The starting design is a minibinder of three helices, set against an asparaginase from Desulfofundulus.

Target sequence: MTGEELVNRVVEEVLRRLNRGQVPVSPLPGHRRILVVVTGGTIGARAALEELARLKRERGVGLEYFILFSRSAAAIHDPEKWRQELQAVDVLVEGESSRGRHTELLELCDLVVVPVLTRTTAARLASMLLDSAAAEVLVDALMRGLPVIAASDAADPTSEGFARLGMNRGRPALVQTMKDNLEKIAGYGVTLVSARELGSVVAEMIGRRADSGIAPQPLLRSKNVPESPYQLPAVLSSVPAVEQRSGQRMVITRTELGALVNNNGVVRIPRGALVTPLAWDTIRDAGWRVEEV

Starting binder sequence: MSLRELLKKDFQKVYEKLKKFIKDDSDDPDFPEKLYKLFDEMSESMLYNFKEFLKKNGDHPSDDIFFKYYIIVRDMIVFMYNSL

This is the structural model for those sequences.
């Protein structure tokens, strides 16, 4: 394929996707979008993060991460560190900024990974207590038939991590209840693994879905498609009259930050906005602080 | 200028930048990180150009269209890379 042919092909595909009125668009064949749901535990977290980072290096550019932090996870982990290590496209922290945004993230993705499944989240799922965005997203994923893979080191009472913390002296009834919760969510369709196995299990799951391989996209029509000005107003005016989606997602780019930072180095970012990776890099490098509005 | 013409101009630049990057930097041990940063830079540049295009046409769309555009053009940049 010549460079001109490739450029024309991607141009027509962009126009086609913008005109469909449904966004986000499903990933291309051979591409995977993984929603990474981080809950508020520490056992196995470093290993799980390393496994996902390694998987991206090994799979190359066919793998994109989107991260959802539970409120407790954001207090324990550094979301910017996770974003940078995973080179994530988008990061969302549960809270007021997640007014329906976690569902939008899920709709972008075709796999869900829980690098740190906590005993609290396992209990919520097992009991159908959907009082957190993480629990809601995970049940929604299971109801949609999406693969859900969770590292259970922080939820399994027999894990090495609990033993190292001296948390291996629970009465049998407590230990059994924790194990029953894990068994129950496994029955719901959650694949439970150790943090050290996370990358290989995700890689295997991606491989099954890639049994057809990276195939050439169905052909777009050639350049003999009539050259008419794309009806930009029609595409743009196709924003659903149904504005039931709470809050529209703003995109905050690097170039827009200057207008959002005050003299005290505080950047005021609309809640639920996608902050681009370059914008995050700029905030970090400048030492600015973020305030959600 | 039409949106098609804007996209052709921008993706021609993307194509040339990707070819140059692969030629110049493929042996760099930090190649994967630098590649993702290049994707980020080109995606933001294309979004900026789209915002300016809409301003010139007097269009003031919802912010949701900018989110859609950013995700779509990023996907196509990755597709172009994988096609080289």
């Amino acid at each position: 394929m010549t460079g001109e042919e490739l450029v024309n092909r991607v141009v027509e595909e962009v126009l086609r996707r913008l005109n469909r009125g449904q966004v986000p668009v499903s990933p291309l064949p051979g591409h995977r979008r993984i929603l990474v749901v981080v809950t508020g535990g520490t056992i196995g977290a470093r290993a799980a993060l390393e496994e996902l980072a390694r998987l991206k290096r090994e799979r190359g550019v066919g793998l994109e991460y989107f991260i959802l932090f539970s409120r407790s996870a954001a207090a324990i982990h550094d979301p910017e560190k996770w974003r940078q290590e995973l080179q994530a496209v988008d990061v969302l922290v549960e809270g007021e900024s997640s007014r329906g945004r976690h569902t939008e993230l899920l709709e972008l993705c075709d796999l869900v990974v829980v690098p740190v499944l906590t005993r609290t989240t396992a209990a919520r799922l097992a009991s159908m207590l959907l009082d957190s965005a993480a629990a809601e997203v995970l049940v929604d994923a299971l109801m949609r038939g999406l693969p859900v893979i969770a590292a259970s080191d922080a939820a399994d009472p027999t894990s090495e991590g609990f033993a190292r913390l001296g948390m291996n002296r629970g009465r049998p009834a407590l230990v059994q209840t924790m194990k029953d919760n894990l068994e129950k969510i496994a029955g719901y369709g959650v694949t439970l693994v150790s943090a050290r196995e996370l990358g290989s299990v995700v890689a295997e799951m991606i491989g099954r879905r890639a049994d057809s391989g990276i195939a050439p996209q169905p052909l777009l029509r050639s350049k003999n498609v009539p050259e008419s000005p794309y009806q930009l107003p029609a595409v743009l005016s196709s924003v659903p009259a149904v504005e039931q989606r709470s809050g529209q997602r703003m995109v905050i780019t690097r170039t827009e930050l200057g207008a959002l930072v005050n003299n005290n180095g505080v950047v005021r970012i609309p809640r639920g906005a996608l902050v681009t990776p370059l914008a995050w890099d700029t905030i970090r490098d400048a030492g600015w602080r973020v305030e959600e509005v | 200028m039409s949106l098609r013409e804007l996209l052709k101009k921008d993706f021609q630049k993307v194509y040339e930048k990707l070819k140059k990057f692969i030629k110049d930097d493929s042996d760099d041990p930090d190649f994967p990180e630098k590649l993702y940063k290049l994707f980020d830079e080109m995606s933001e540049s294309m979004l900026y150009n789209f915002k300016e295009f809409l301003k010139k046409n007097g269009d003031h769309p919802s912010d949701d269209i900018f989110f859609k555009y950013y995700i779509i053009v990023r996907d196509m940049i990755v597709f172009m890379y994988n096609s080289l």

The binder's first and third helices lie along a target helix that presents Leu6, Val10, Val14 and Leu18, while its second helix stretches from the target's Val61 to Thr276. Charged pairs add to this largely nonpolar surface, including binder Asp75 with target Arg17 and Arg33. All structures and effects here come from computer prediction, and real binding may differ.

Problem: What happens when the binder's Arg4, in the first helix, is mutated to Leu, and its loop residue Ser62 to Gly?

Solution: Predicted binding is about the same, so the starting design remains the running best. Arg4 forms a salt bridge with target Glu12 and touches Leu15. Leucine gives up the bridge but meets target Leu15 and Pro229, while position 62 only grazes the target either way. The bridge appears dispensable in this combination.

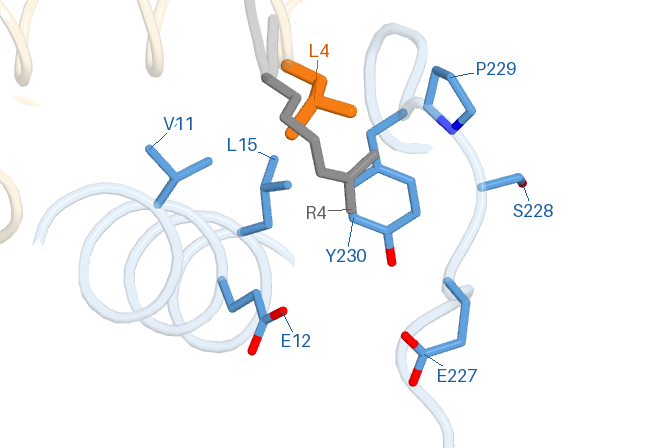
Arg4 to Leu near target Glu12, Leu15 and Pro229, with the old side chain gray, the new one orange and target residues blue. Only one of the repeated predictions is pictured each time, with dashes for its possible hydrogen bonds; some don't hold up in repeat predictions, and the text doesn't count them.

Problem: How does the binder respond to Phe67 to Met in the third helix, together with Leu84 to Ile at its tip?

Solution: The modelled interface holds level, and neither mutation is kept. Methionine retains the phenylalanine's contacts with target Val251 and Leu274 and trades Arg249 for Arg101, suggesting that a flexible nonpolar chain can stand in for the ring. Residue 84 still just brushes target Leu6.

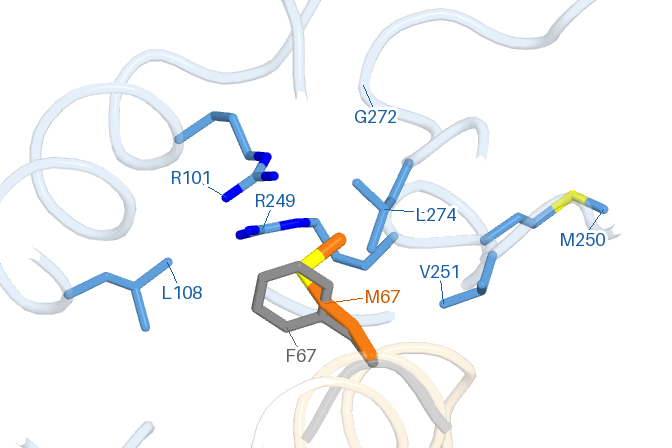
Phe67 to Met among target Arg101, Arg249, Val251 and Leu274.

Problem: What comes of putting a charge in the third helix with Ile71 to Lys?

Solution: The mutation is computed to be neutral and is set aside. Isoleucine rests against target Phe66, whereas lysine hydrogen-bonds to the backbone of target Glu107. The new polar contact may offset the lost nonpolar one.

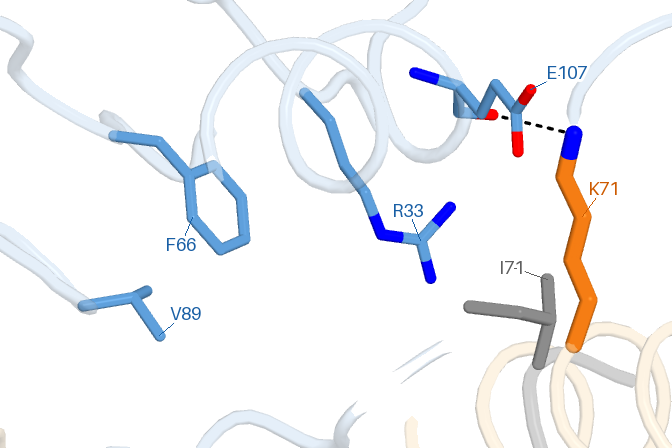
Ile71 to Lys near target Phe66 and Glu107.

Problem: What does Glu44 to Pro do in the binder's second helix?

Solution: This mutant is predicted to bind worse and is dropped. Glu44 hydrogen-bonds to target Thr276 and the backbone of Arg254, and lies against Thr253 and Leu278. Proline holds none of these contacts, the binder shifts, and its Leu47 leaves target Val251. The lost hydrogen bonds and proline's tendency to distort helices could both contribute.

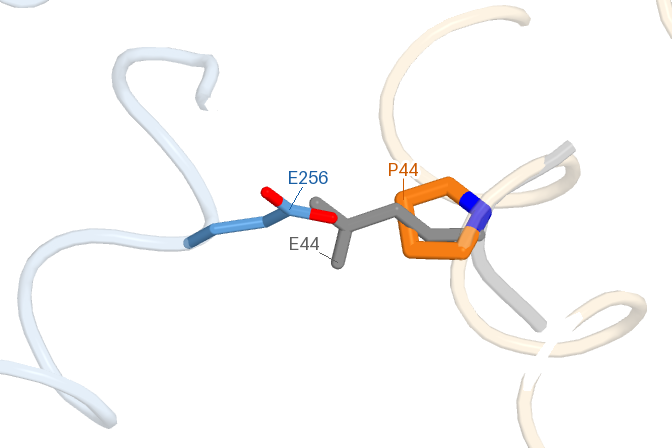
Glu44 to Pro near target Glu256, with the old binder laid onto the new pose.

Problem: How does the binder fare with Arg4 to Tyr plus Tyr70 to Thr, in the third helix?

Solution: The modelled interface deteriorates, and the pair is discarded. Tyr4 touches target Val11 and Leu15 but cannot make the salt bridge to Glu12. Thr70, much smaller than tyrosine, loses hold of target Leu274 and Thr276. Since the Leu4 mutant tolerates losing the bridge, suspicion falls on position 70, though neither mutation is tested alone.

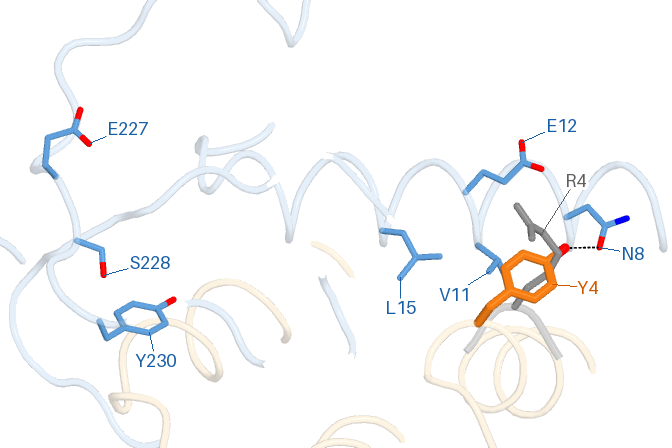
Arg4 to Tyr beside target Val11, Glu12 and Leu15.

Problem: What follows from Tyr81 to Asn, near the end of the third helix?

Solution: Predicted binding hardly moves, and Tyr81 stays. The ring leans on target Val61, while the small, polar asparagine finds no lasting partner. Binder Val78 also loses touch with Val61, so these particular contacts seem to count for little.

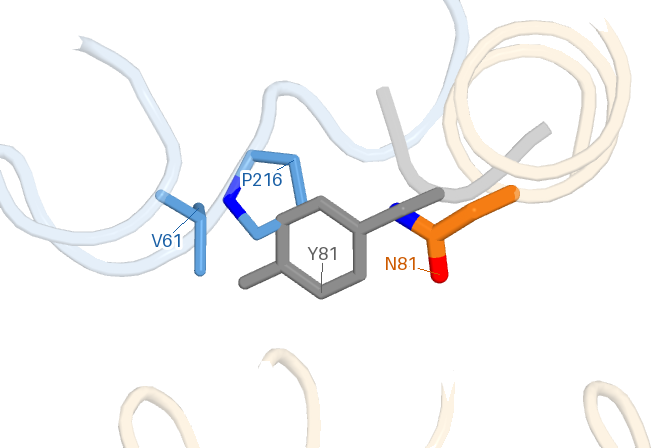
Tyr81 to Asn near target Val61 and Pro216.

Problem: What is the effect of Leu84 to Phe at the binder's last residue?

Solution: It is computed to make no real difference and is not adopted. Leucine only skims target Leu6, and the larger ring makes no persistent contact. This position probably lies too far out for extra bulk to matter.

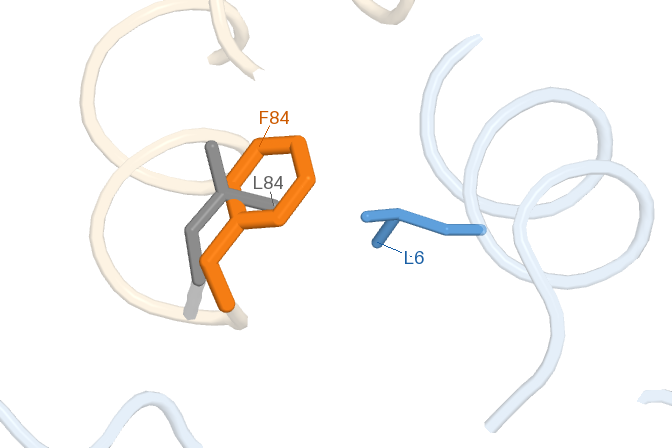
Leu84 to Phe near target Leu6.

Problem: What if the binder's Tyr81 is mutated to Trp?

Solution: The modelled interface is no better or worse, leaving the running best unchanged. Tryptophan meets target Val61 just as tyrosine does, without finding another partner. With both smaller and larger residues tolerated, position 81 looks permissive.

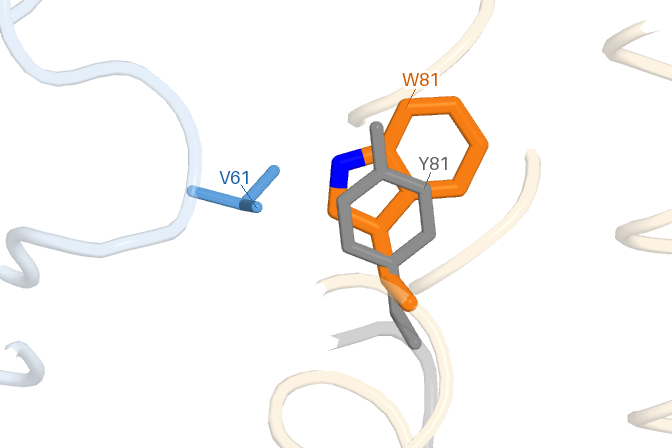
Tyr81 to Trp beside target Val61.

Problem: How do Glu33 to Trp, in the second helix, and Val78 to Ile, in the third, work together?

Solution: The mutant is predicted to bind better and becomes the running best. Glu33 scarcely reaches target Gln87, but tryptophan spreads across Lys56, Arg57 and Gln87, whose side chains offer carbon stretches that an aromatic ring can cover. Ile78 keeps target His31 and swaps Val61 for Glu64, and neighboring binder Phe79 picks up target Arg9. Fuller surface coverage is a plausible reason, but the credit cannot be divided between the mutations.

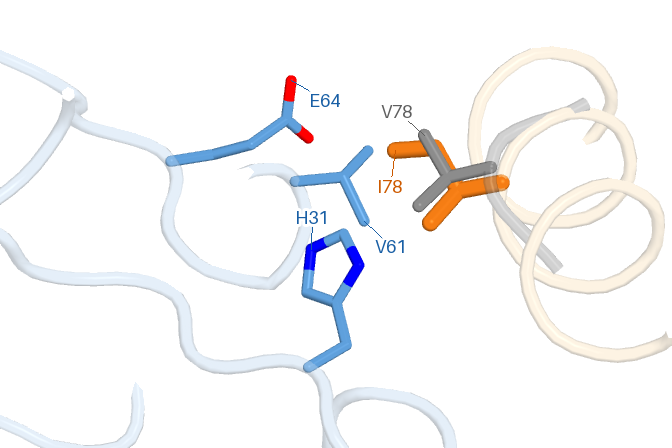
Val78 to Ile among target His31, Val61 and Glu64.

Problem: What does Ile72 to Ser do in the middle of the third helix?

Solution: The mutation is computed to be unfavorable, so Ile72 stays. Isoleucine sits against Val14, Arg17 and Leu18 on the target helix, and serine retains only Val14. A small hydroxyl side chain probably leaves this greasy patch poorly covered.

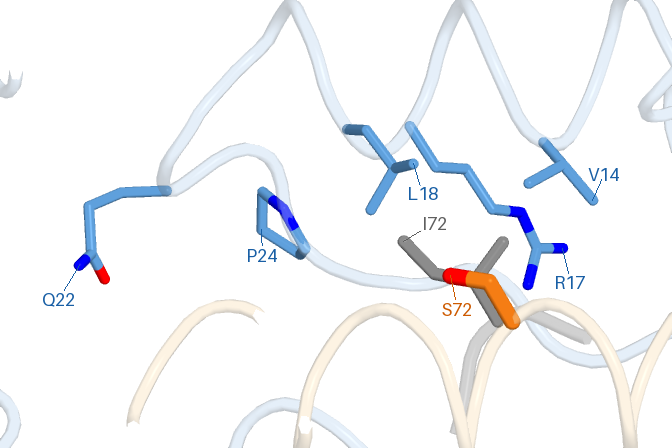
Ile72 to Ser facing target Val14, Arg17 and Leu18.

Problem: What results from Asp59 to Pro, in a binder loop, combined with Phe79 to His in the third helix?

Solution: Predicted binding matches that of the running best, and neither mutation goes forward. Position 59 moves from target Leu232 to Ser237. The more polar histidine keeps target Leu28 and adds Leu219, but loses the phenylalanine's contacts with Leu6, Arg9 and Val10. The contacts do not explain why that loss costs so little.

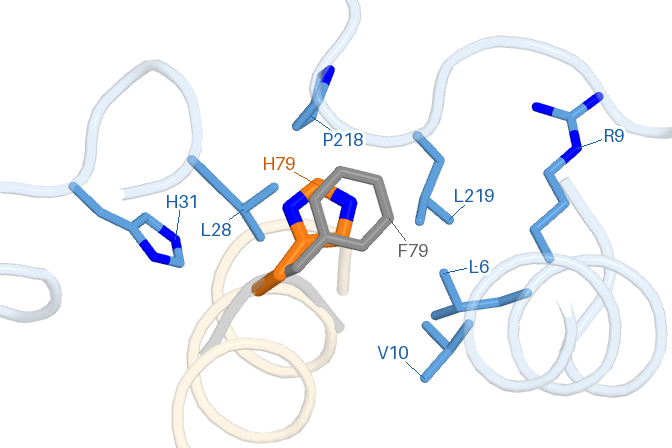
Phe79 to His near target Leu6, Arg9, Val10, Leu28 and Leu219.

Problem: What happens when the binder's Glu44 is shortened to Asp?

Solution: The modelled interface improves, and Asp44 joins the running best. Aspartate preserves the hydrogen bonds to target Thr276 and the backbone of Arg254, which proline cannot make. Binder Leu47 now also touches target Thr253, and the backbone of binder Trp33 hydrogen-bonds to target Gln87, although its ring leaves Lys56. A shorter, less flexible acid may seat the helix more snugly, but the contacts at position 44 are too similar to settle the cause.

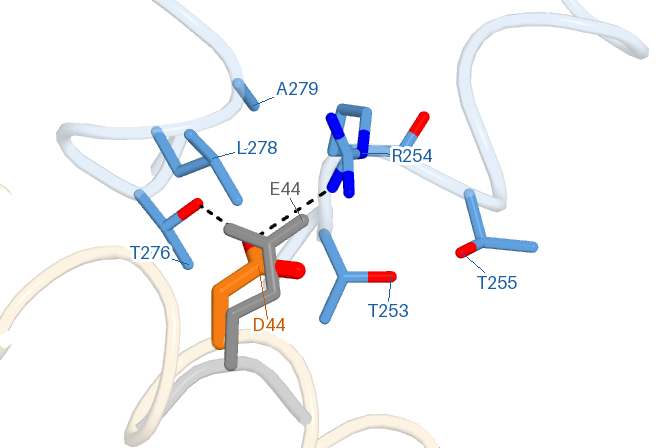
Glu44 to Asp among target Thr253, Arg254, Thr276 and Leu278.

Problem: What is the consequence of Tyr36 to Asn in the second helix?

Solution: This mutant is predicted to bind better and takes over as the running best. Tyrosine lies against target Lys56, Val61 and Glu64 and hydrogen-bonds to the backbone of Val61 and Leu63. Asparagine instead hydrogen-bonds to Lys56 while touching Val61 and Gln87. A compact amide may suit this partly polar site better than a bulky ring, even though the backbone bonds are lost.

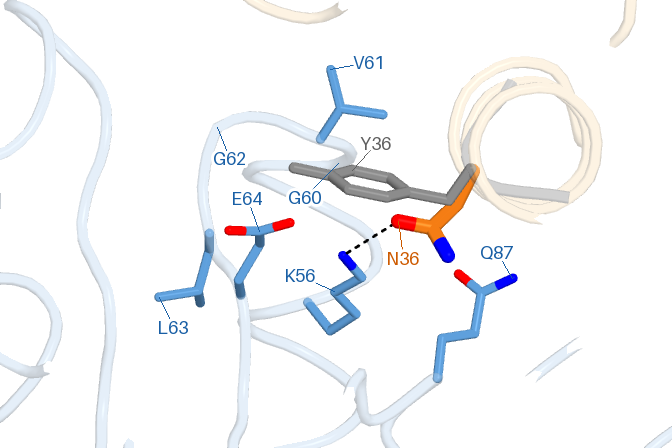
Tyr36 to Asn among target Lys56, Val61, Glu64 and Gln87.

Problem: How does the binder take Tyr15 to Met in the first helix, along with Leu54 to Ile in the second?

Solution: The pair is computed to be neutral and is left behind. Methionine keeps the tyrosine's contacts with target Gly3 and Val7 but not Leu6, and isoleucine meets target Leu236 as leucine does. Both sites stay hydrophobic, which may be enough.

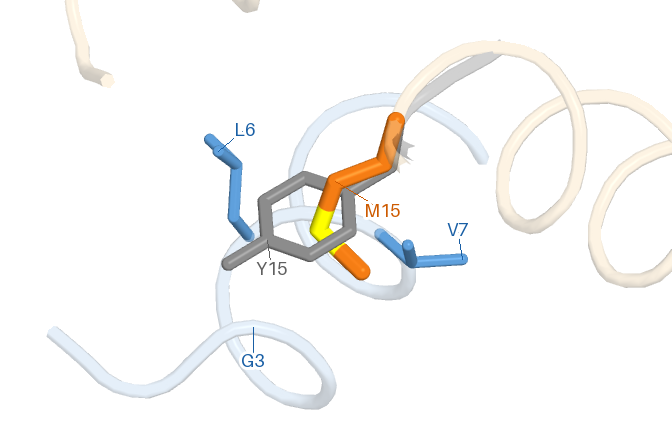
Tyr15 to Met beside target Gly3, Leu6 and Val7.

Problem: What do Leu35 to Met and Leu47 to Glu, both in the second helix, bring about?

Solution: The modelled interface deteriorates, so both leucines remain. Met35 still touches target Val61, but Glu47 loses the leucine's hold on target Val251 and Thr253. The binder shifts, parting its Asp40, Glu41 and Asp44 from target Pro277, Leu278 and Thr253, respectively. A charge facing a largely nonpolar patch is the likelier cause, though the mutations are not separated.

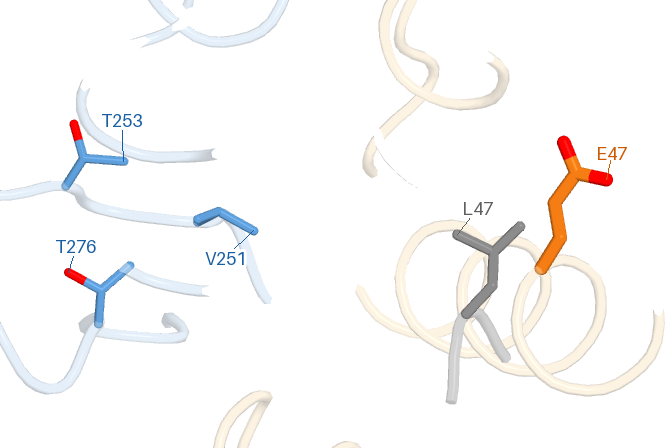
Leu47 to Glu near target Val251, Thr253 and Thr276.

Problem: What does lengthening Asn82 to Gln do in the third helix?

Solution: Predicted binding is essentially unchanged, and Asn82 is retained. Asparagine has no regular partner, while glutamine reaches the backbone of target Pro29 with a hydrogen bond. Such a bond at the rim may do little more than replace one with water.

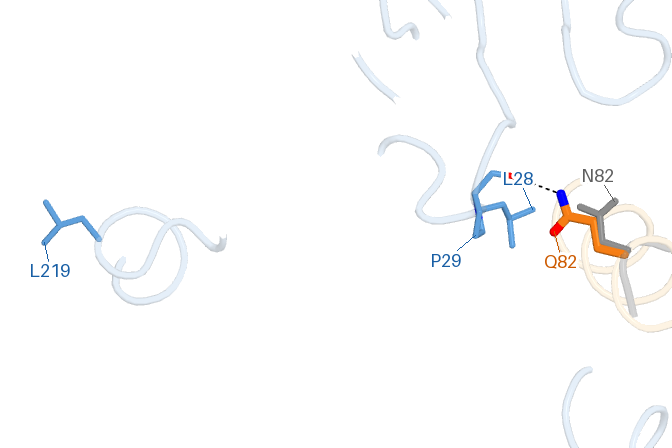
Asn82 to Gln near target Leu28, Pro29 and Leu219.

The best design overall carries Glu33 to Trp, Tyr36 to Asn, Glu44 to Asp and Val78 to Ile. It is predicted to bind far better than the starting design, and its interface is modelled with confidence.

Final binder sequence: MSLRELLKKDFQKVYEKLKKFIKDDSDDPDFPWKLNKLFDEMSDSMLYNFKEFLKKNGDHPSDDIFFKYYIIVRDMIIFMYNSL

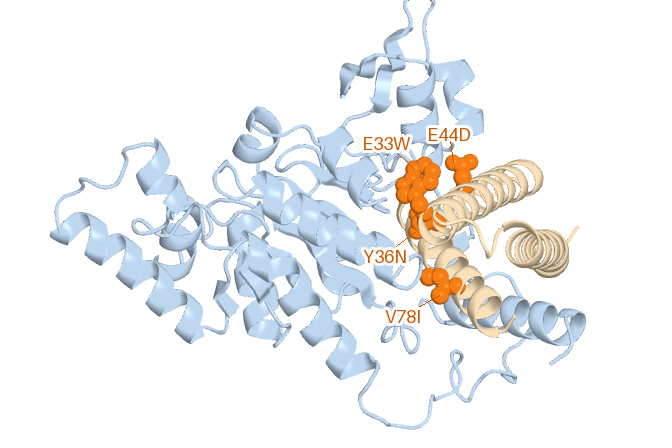
The whole final complex, with the target pale blue, the binder pale orange and side chains that differ from the start as orange spheres.

Against this target, the predictions favor nonpolar cover for the helix running from Leu6 to Leu18. Binder Ile72 is the best-supported case, with Leu7, Phe11, Met76 and Met80 lying along the same face. The salt bridges from binder Asp75 to target Arg17 and Arg33, and from binder Arg74 to target Glu64, persist but are untested.

On the binder's second helix, the predictions favor a short acid at 44 to hydrogen-bond with target Thr276 and the Arg254 backbone, and a small amide at 36 for target Lys56. Trp33 and Ile78 are favored as a pair. Paired mutations also suggest, less firmly, keeping a hydrophobic residue at 47 against target Val251 and a large ring at 70 by target Thr276.

The choices to avoid are proline at 44, serine at 72 and, probably, glutamate at 47 and threonine at 70. The substitutions tried at binder positions 71, 81, 82 and 84 offer no predicted gain, even when they add bulk or a hydrogen bond.